# Nanobody contacts on a PqqD family protein

The target was a PqqD family protein from Rhodothermales, possibly a single domain of a longer chain. The site combined a helical face, a neighboring strand with its adjoining loop, and the N-terminal tail. No experiments were involved: all structures and effects on binding were computational predictions.

Target sequence: MPTTLPPDTPLRRSDRAMHADVNGTAVMLDVEGGQYYGLNEVGTHIWGLLDAPATPAEIAADLPRHFAVEPAEAEAATWAFLADLLDRGMIEPA

Starting nanobody: QVQLQESGGGLVQPGGSLRLSCAASGSHVSYRPMGWYRQAPGKQRELVAAITAVGSTNYADSVKGRFTISRDNAKNTVYLQMNSLKPEDTAVYYCTAANGLLNIQYWGQGTQVTVSS

This is the structural model for those sequences.
Amino acid sequence: MPTTLPPDTPLRRSDRAMHADVNGTAVMLDVEGGQYYGLNEVGTHIWGLLDAPATPAEIAADLPRHFAVEPAEAEAATWAFLADLLDRGMIEPA
Amino acid sequence: QVQLQESGGGLVQPGGSLRLSCAASGSHVSYRPMGWYRQAPGKQRELVAAITAVGSTNYADSVKGRFTISRDNAKNTVYLQMNSLKPEDTAVYYCTAANGLLNIQYWGQGTQVTVSS
């Protein structure tokens, strides 16, 4: 099992994931597991980027363009977020 | 999945010191904000200290100057150095790891700290 995400592997939303917007942020539902996940503003932005396949590197590079965040913090947040989504089956390699 | 195990709690006299450790395992632990919460009997769990993946720290006012949080990403371990302990610091201390973008927080089982004469 890989311990890190490859930075150049495109990722896409899983068919198992559904979402709804609630006052500008997303709530995700794992259809099979019945679990709800709330995303904050940054998480909602990343989920939006995954409307089409995107790599972890592309996502991490995009965050400083839209949020007041240092690149190293954006990178760390991106990898932790994508790792949790992948572990839960909400995203998959494209 | 992230798993957290605290250690280092115990009984100590007022004015004494303890160092808590939190060994973490799981996916991308070094990228996660981590921290310590505590809960005294009959009280709500409260934040004590937090540290980001890049090392920035934040402390509750009640512990500033006495407690220091640090992390060793090579060992996937977070520490809480507690100095000048007071009876008010008596609580179960919990290690946490977070995903700040996805309202998910992982918790350890807790370690008891008792400050008493």

Residues are numbered sequentially along each chain, without an antibody numbering scheme. At the start, the binder's CDR3 ran along target residues Tyr37 to Asn40 and reached the helix carrying Phe81 and Asp84. CDR1 lay between that helix and the tail, while CDR2 met target Ala72 and Glu73. Each variant was built from and compared with the reference, meaning the best design up to that point.

## The loops on the helical face

Mutating binder Gly100 to Pro, in CDR3, was predicted to stabilize the complex greatly. The backbone hydrogen bond to target Asn40 persisted, and the ring added packing against target Ala77. Proline also restricts the backbone, which may have held the loop in a shape suited to the site. This variant became the reference.

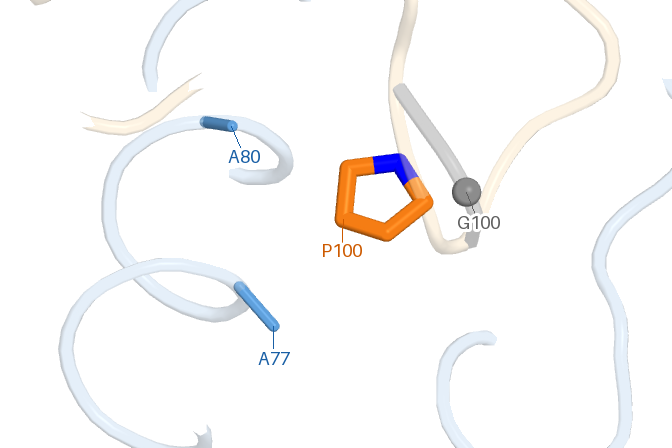
Binder Gly100 to Pro beside target Ala77 and Ala80, with the old side chain gray, the new one orange and target residues blue. These views use one predicted model apiece and draw its polar contacts as dashes; a bond that most other predictions lack is treated as absent in the text.

The CDR1 mutations Ser27 to Val, Tyr31 to Trp and Arg32 to Tyr were together favored by the calculation. Val27 gave up serine's hold on target Thr3. Where Tyr31 had rested on target Ala76 and Trp79, the larger Trp31 covered Thr3, Trp79, Ala80 and Ala83. Tyr32 traded a salt bridge with target Asp84 for a hydrogen bond and packed on Ala80 and Asp84. Broad rings plausibly suited this alanine-rich surface, although the variant could not apportion credit. All three mutations were carried forward.

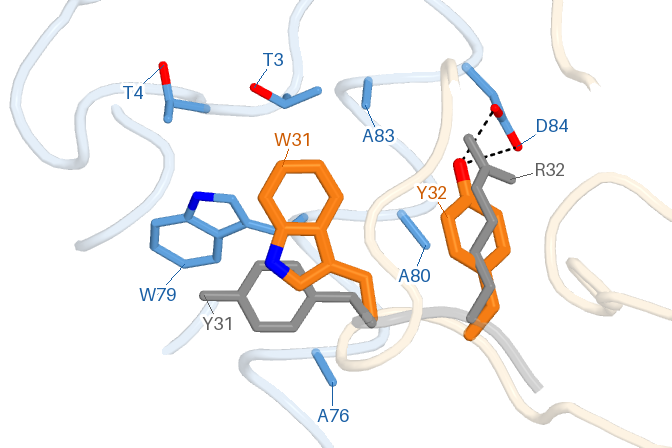
Binder Tyr31 to Trp and Arg32 to Tyr, with target Thr3, Trp79, Ala80, Ala83 and Asp84.

Combining Gly26 to Ile, Val54 to His and Leu102 to Met gave a predicted loss. In CDR1, Ile26 formed backbone hydrogen bonds with target Met1 and Thr3, but in CDR2, His54 lost valine's packing on Ala72 and Glu73. In CDR3, Met102 kept most of leucine's contacts, dropping only target Asp84. No single mutation could be blamed, and none was kept.

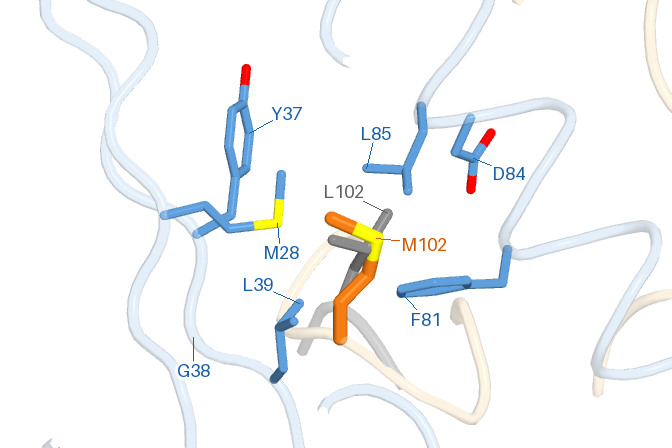
Binder Leu102 to Met among target Tyr37, Leu39, Phe81, Asp84 and Leu85.

## CDR3 along the strand

Binder Leu102 to Ser was strongly disfavored by the calculation. Leucine had reached target Tyr37, Leu39, Phe81, Asp84 and Leu85, whereas serine touched only Leu39. A small polar group probably left this largely hydrophobic pocket underfilled.

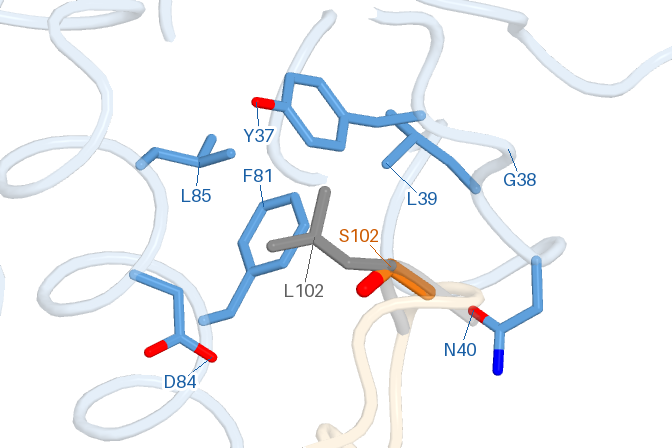
Binder Leu102 to Ser, with target Tyr37, Leu39, Phe81 and Leu85.

Leu102 to Asn was predicted to be very harmful as well. The binder could not be placed reliably, so no new contacts could be read. Asparagine is close to leucine in size, which suggested that the pocket needed nonpolar character as well as bulk. Leu102 stayed.

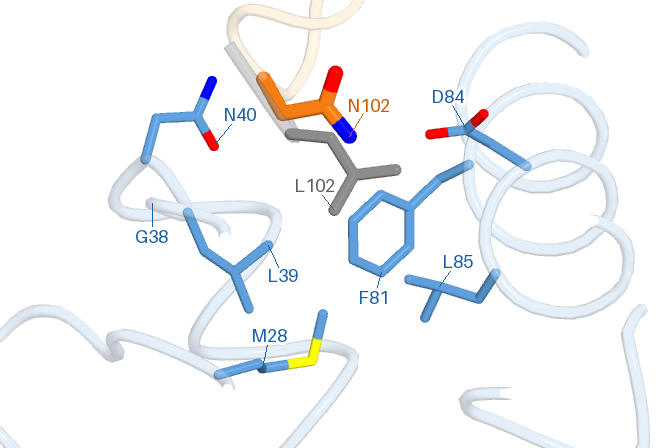
Binder Leu102 to Asn near target Leu39, Phe81 and Leu85.

Changing binder Asn103 to Asp was predicted to be harmless but no real help. Asparagine had only grazed target Gly38 in the reference, while aspartate hydrogen-bonded to its backbone and packed on Tyr37 and Gly38. Binder Leu101 and Leu102 lost some packing, perhaps offsetting those additions. The reference kept Asn103.

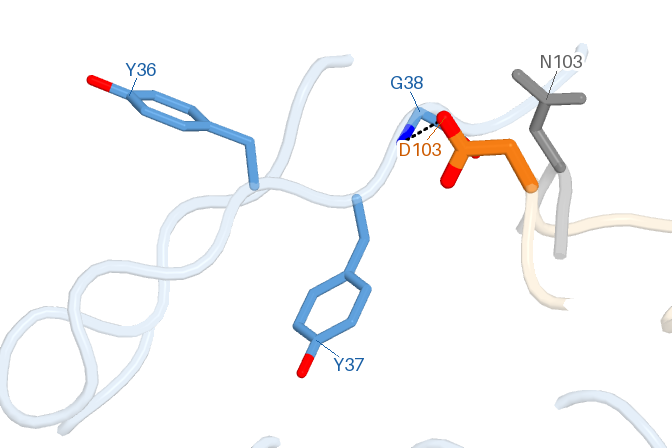
Binder Asn103 to Asp alongside target Tyr36, Tyr37 and Gly38.

## Around Asp84 and Asn40

Returning binder Tyr32 to Arg was inferior by the score. Arginine restored the salt bridge with target Asp84 and still touched Ala80, but it lacked tyrosine's packing on Asp84, as did binder Leu102 and Ile104 in this variant. A ring that both covered the helix and donated a hydrogen bond appeared to be worth more than the charge pair, and Tyr32 was retained.

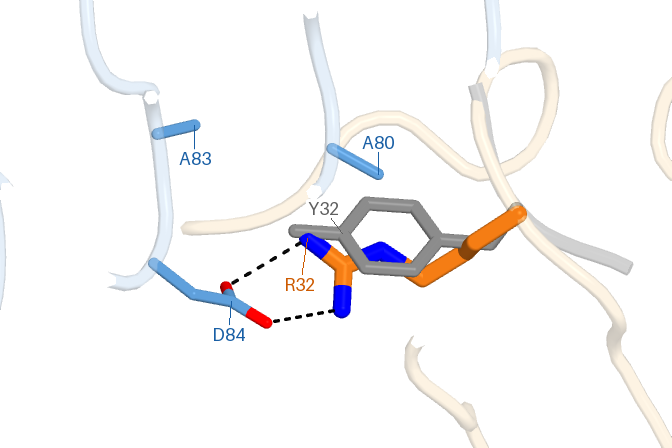
Binder Tyr32 to Arg, with target Ala80, Ala83 and Asp84.

Binder Pro100 to Gln was predicted to destabilize the complex. The backbone hydrogen bond to target Asn40 survived, though binder Leu102 and Ile104 slipped away from Asp84. Since glycine, proline and glutamine all made that bond, proline's advantage more likely lay in shaping the loop. It remained in place.

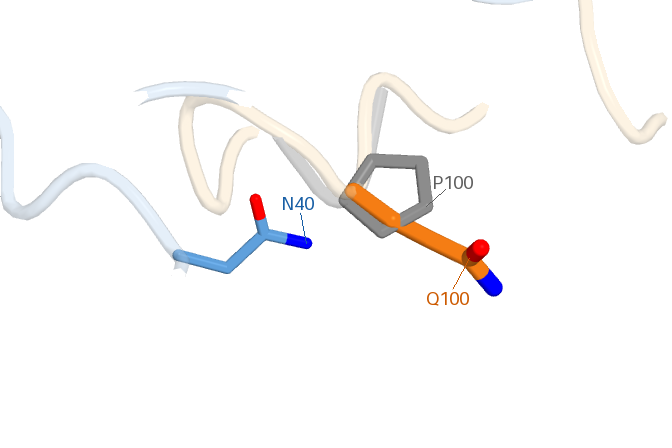
Binder Pro100 to Gln next to target Asn40.

Replacing binder Leu101 with Asp brought a large predicted loss. Leucine had paired its backbone with target Asn40 and set its side chain against Asn40, Val42, Gly43, Ala77 and Phe81. With aspartate, no dependable binding arrangement emerged, plausibly because burying a charge in this nonpolar recess was costly.

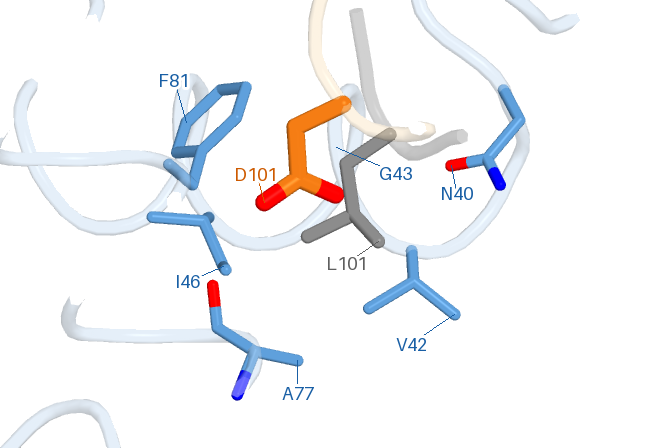
Binder Leu101 to Asp, overlaid on the reference pose, with target Asn40, Val42, Gly43, Ala77 and Phe81.

A variant carrying Trp31 to Ser, Tyr32 to Thr and Leu101 to Ser was far inferior by the score. Its position on the target was uncertain. Small polar groups had replaced both CDR1 rings and the CDR3 leucine, probably removing too much packing surface, but their separate effects were unresolved. The reference was unchanged.

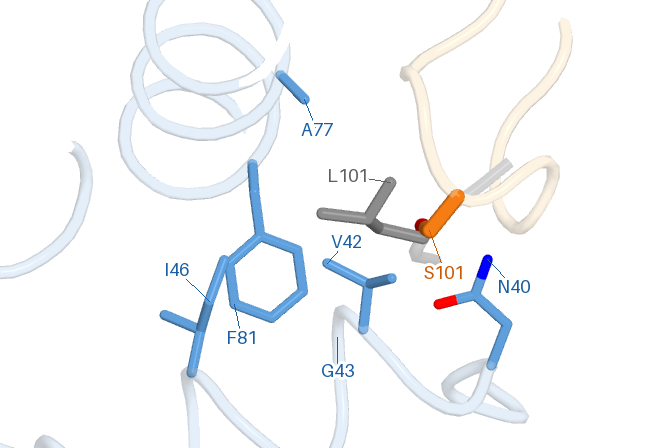
Binder Leu101 to Ser, superimposed on the reference pose, near target Val42, Gly43, Ala77 and Phe81.

## The rim of the site

Binder Tyr106 to Trp, at the end of CDR3, was predicted to destabilize the complex severely. Tyrosine had packed on target Asp84 and hydrogen-bonded to both Asp84 and Arg88, whereas tryptophan hardly reached either. Binder Asn99 also lost its bond to the target Ala80 backbone. The tyrosine hydroxyl, able to donate and accept hydrogen bonds, seemed to matter more than ring size, and Tyr106 stayed.

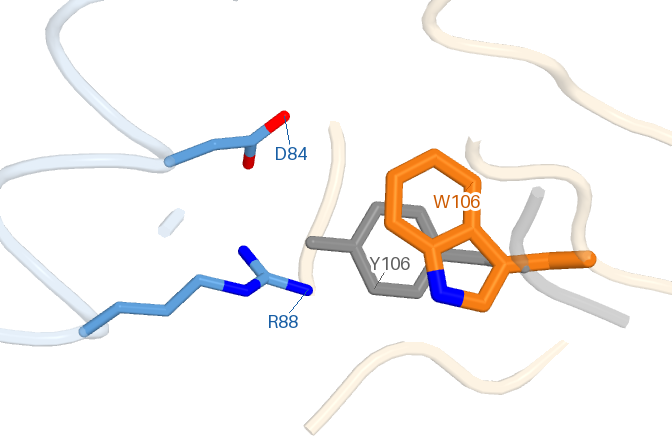
Binder Tyr106 to Trp facing target Asp84 and Arg88.

The calculation heavily disfavored binder Val54 to Asn. Valine had packed on target Ala72 and Glu73, but asparagine merely brushed Glu73. Histidine had also lost this contact, suggesting that a compact nonpolar side chain fitted best. The penalty was large for so small a patch, and may partly have reflected packing lost by binder Leu102 and Ile104. Valine was kept.

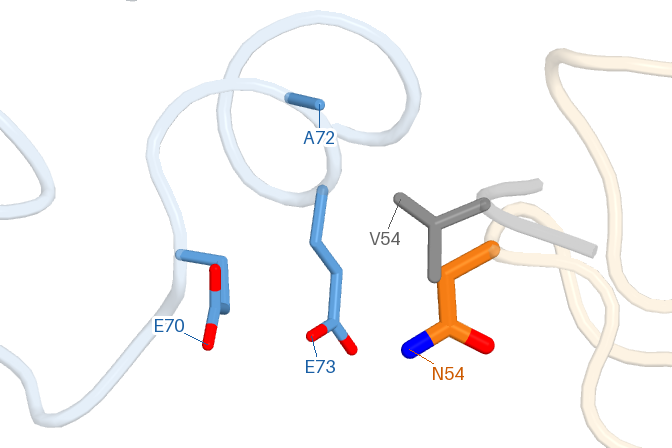
Binder Val54 to Asn, with target Glu70, Ala72 and Glu73.

Binder His28 to Asn, in CDR1, was predicted to be helpful. Histidine had made little contact with target Thr3 in the reference, while asparagine packed on it and hydrogen-bonded to its backbone. Binder Val2 and Trp31 gained contacts with target Met1 and Pro2, respectively, although some packing on Asp84 and Asn40 was lost. The shorter amide may have let the tail settle against the binder. This variant became the reference.

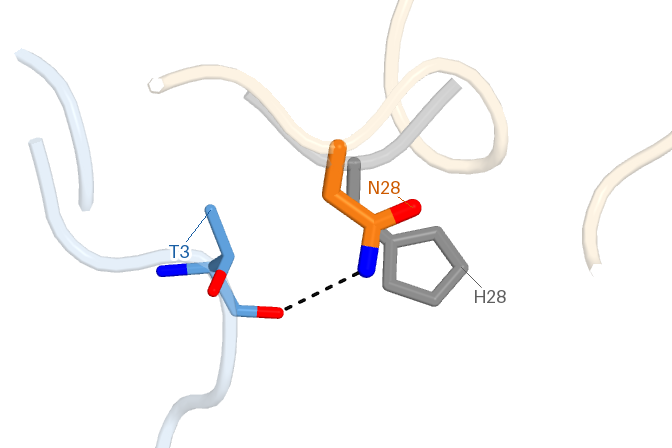
Binder His28 to Asn beside target Thr3.

## The central helix and its flanks

Together, binder Tyr32 to Pro, Leu101 to Arg and Ile104 to Arg produced a large predicted loss. No trustworthy pose was obtained. Proline could not supply tyrosine's hydrogen bonds to target Ala80 and Asp84, and Arg101 introduced a long, charged side chain where leucine had fitted. Arg104 replaced packing on target Tyr37, Asp84 and Arg88 with possible repulsion from Arg88. Any of these might have contributed, and all were discarded.

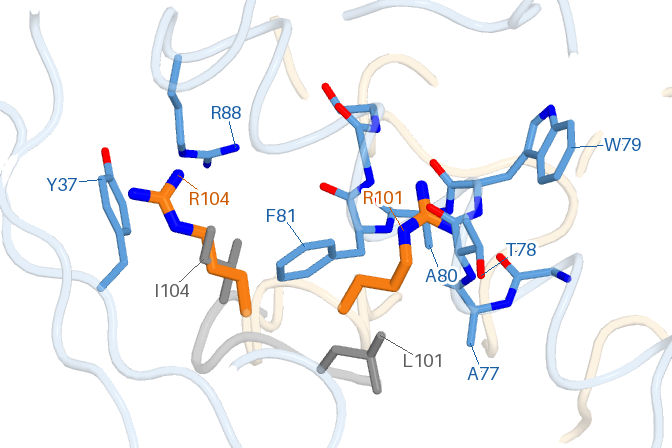
Binder Leu101 to Arg and Ile104 to Arg, overlaid on the reference pose, with target Tyr37, Ala77, Phe81 and Arg88.

Reverting binder Trp31 to Tyr was predicted to be harmful. Tryptophan had spanned target Pro2, Thr3 and Thr4 in the tail and Trp79, Ala80 and Ala83 in the helix. Tyrosine touched only the helix, at Ala76, Trp79 and Ala80, and binder Val2, Val27 and Asn28 lost tail packing too. The larger ring apparently bridged the two surfaces, and it was retained.

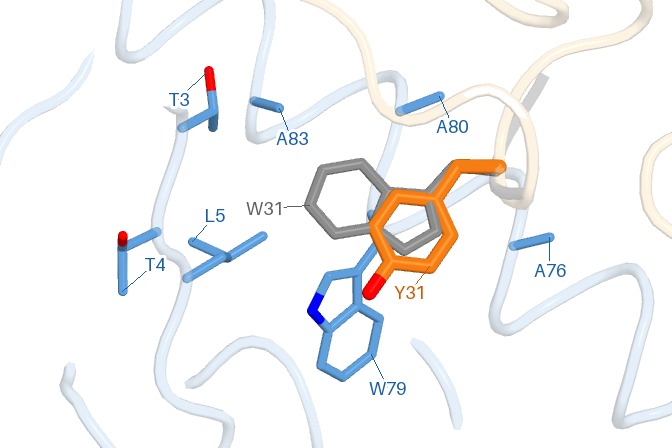
Binder Trp31 to Tyr, with target Thr3, Thr4, Ala76, Trp79, Ala80 and Ala83.

Binder Leu101 to Ile was markedly inferior by the score. Isoleucine preserved the backbone pairing with target Asn40 and most of the packing, but missed Gly43. Nearby, binder Pro100 lost target Ala77, and Asn103 lost its hydrogen bonds to Gly38. Branching closer to the backbone may have displaced the loop, implying that hydrophobicity alone was insufficient here. Leucine stayed.

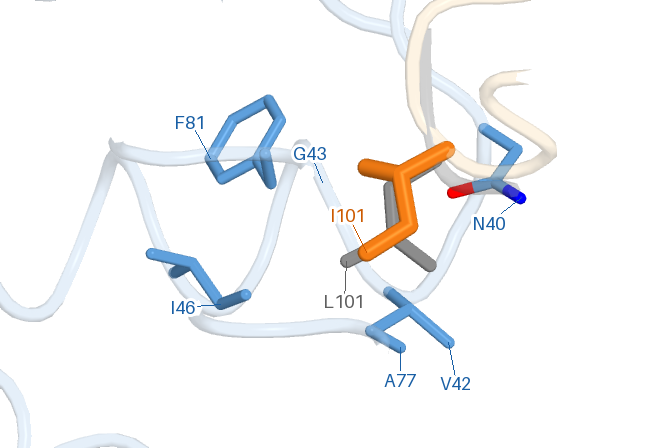
Binder Leu101 to Ile among target Asn40, Val42, Gly43, Ala77 and Phe81.

## The interface as a whole

The best design was the His28 to Asn variant, which also carried Val27, Trp31, Tyr32 and Pro100. It was far superior to the starting nanobody by the score, and its interface was predicted with confidence.

Final nanobody: QVQLQESGGGLVQPGGSLRLSCAASGVNVSWYPMGWYRQAPGKQRELVAAITAVGSTNYADSVKGRFTISRDNAKNTVYLQMNSLKPEDTAVYYCTAANPLLNIQYWGQGTQVTVSS

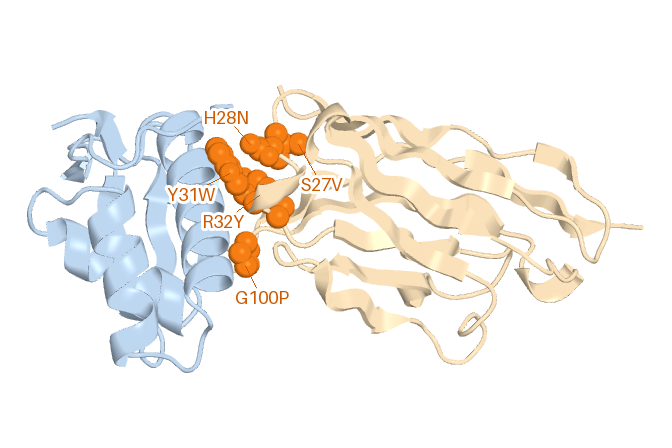
The final complex, with the target pale blue, the binder pale orange and side chains that differ from the start shown as orange spheres.

The predictions favored a CDR3 with proline at 100, backbone pairing with target Gly38 and Asn40, and two nonpolar anchors. These were Leu101, against target Val42, Gly43, Ala77 and Phe81, and Leu102, against Leu39, Phe81 and Leu85. Around target Asp84, they favored binder tyrosines at 32 and 106, the latter also bonding to Arg88. Binder Trp31 linked helix and tail, Asn28 held the target Thr3 backbone, and Val54 covered Ala72 and Glu73. Position 103 accepted either asparagine or aspartate, while Val27 was never tested alone.

The calculations argued against polar or charged replacements for either leucine, and against asparagine at 54 or arginine at 32. Even the conservative swaps to isoleucine at 101, tryptophan at 106 and tyrosine at 31 were disfavored, so shape and hydrogen-bonding groups appeared to matter as much as residue class.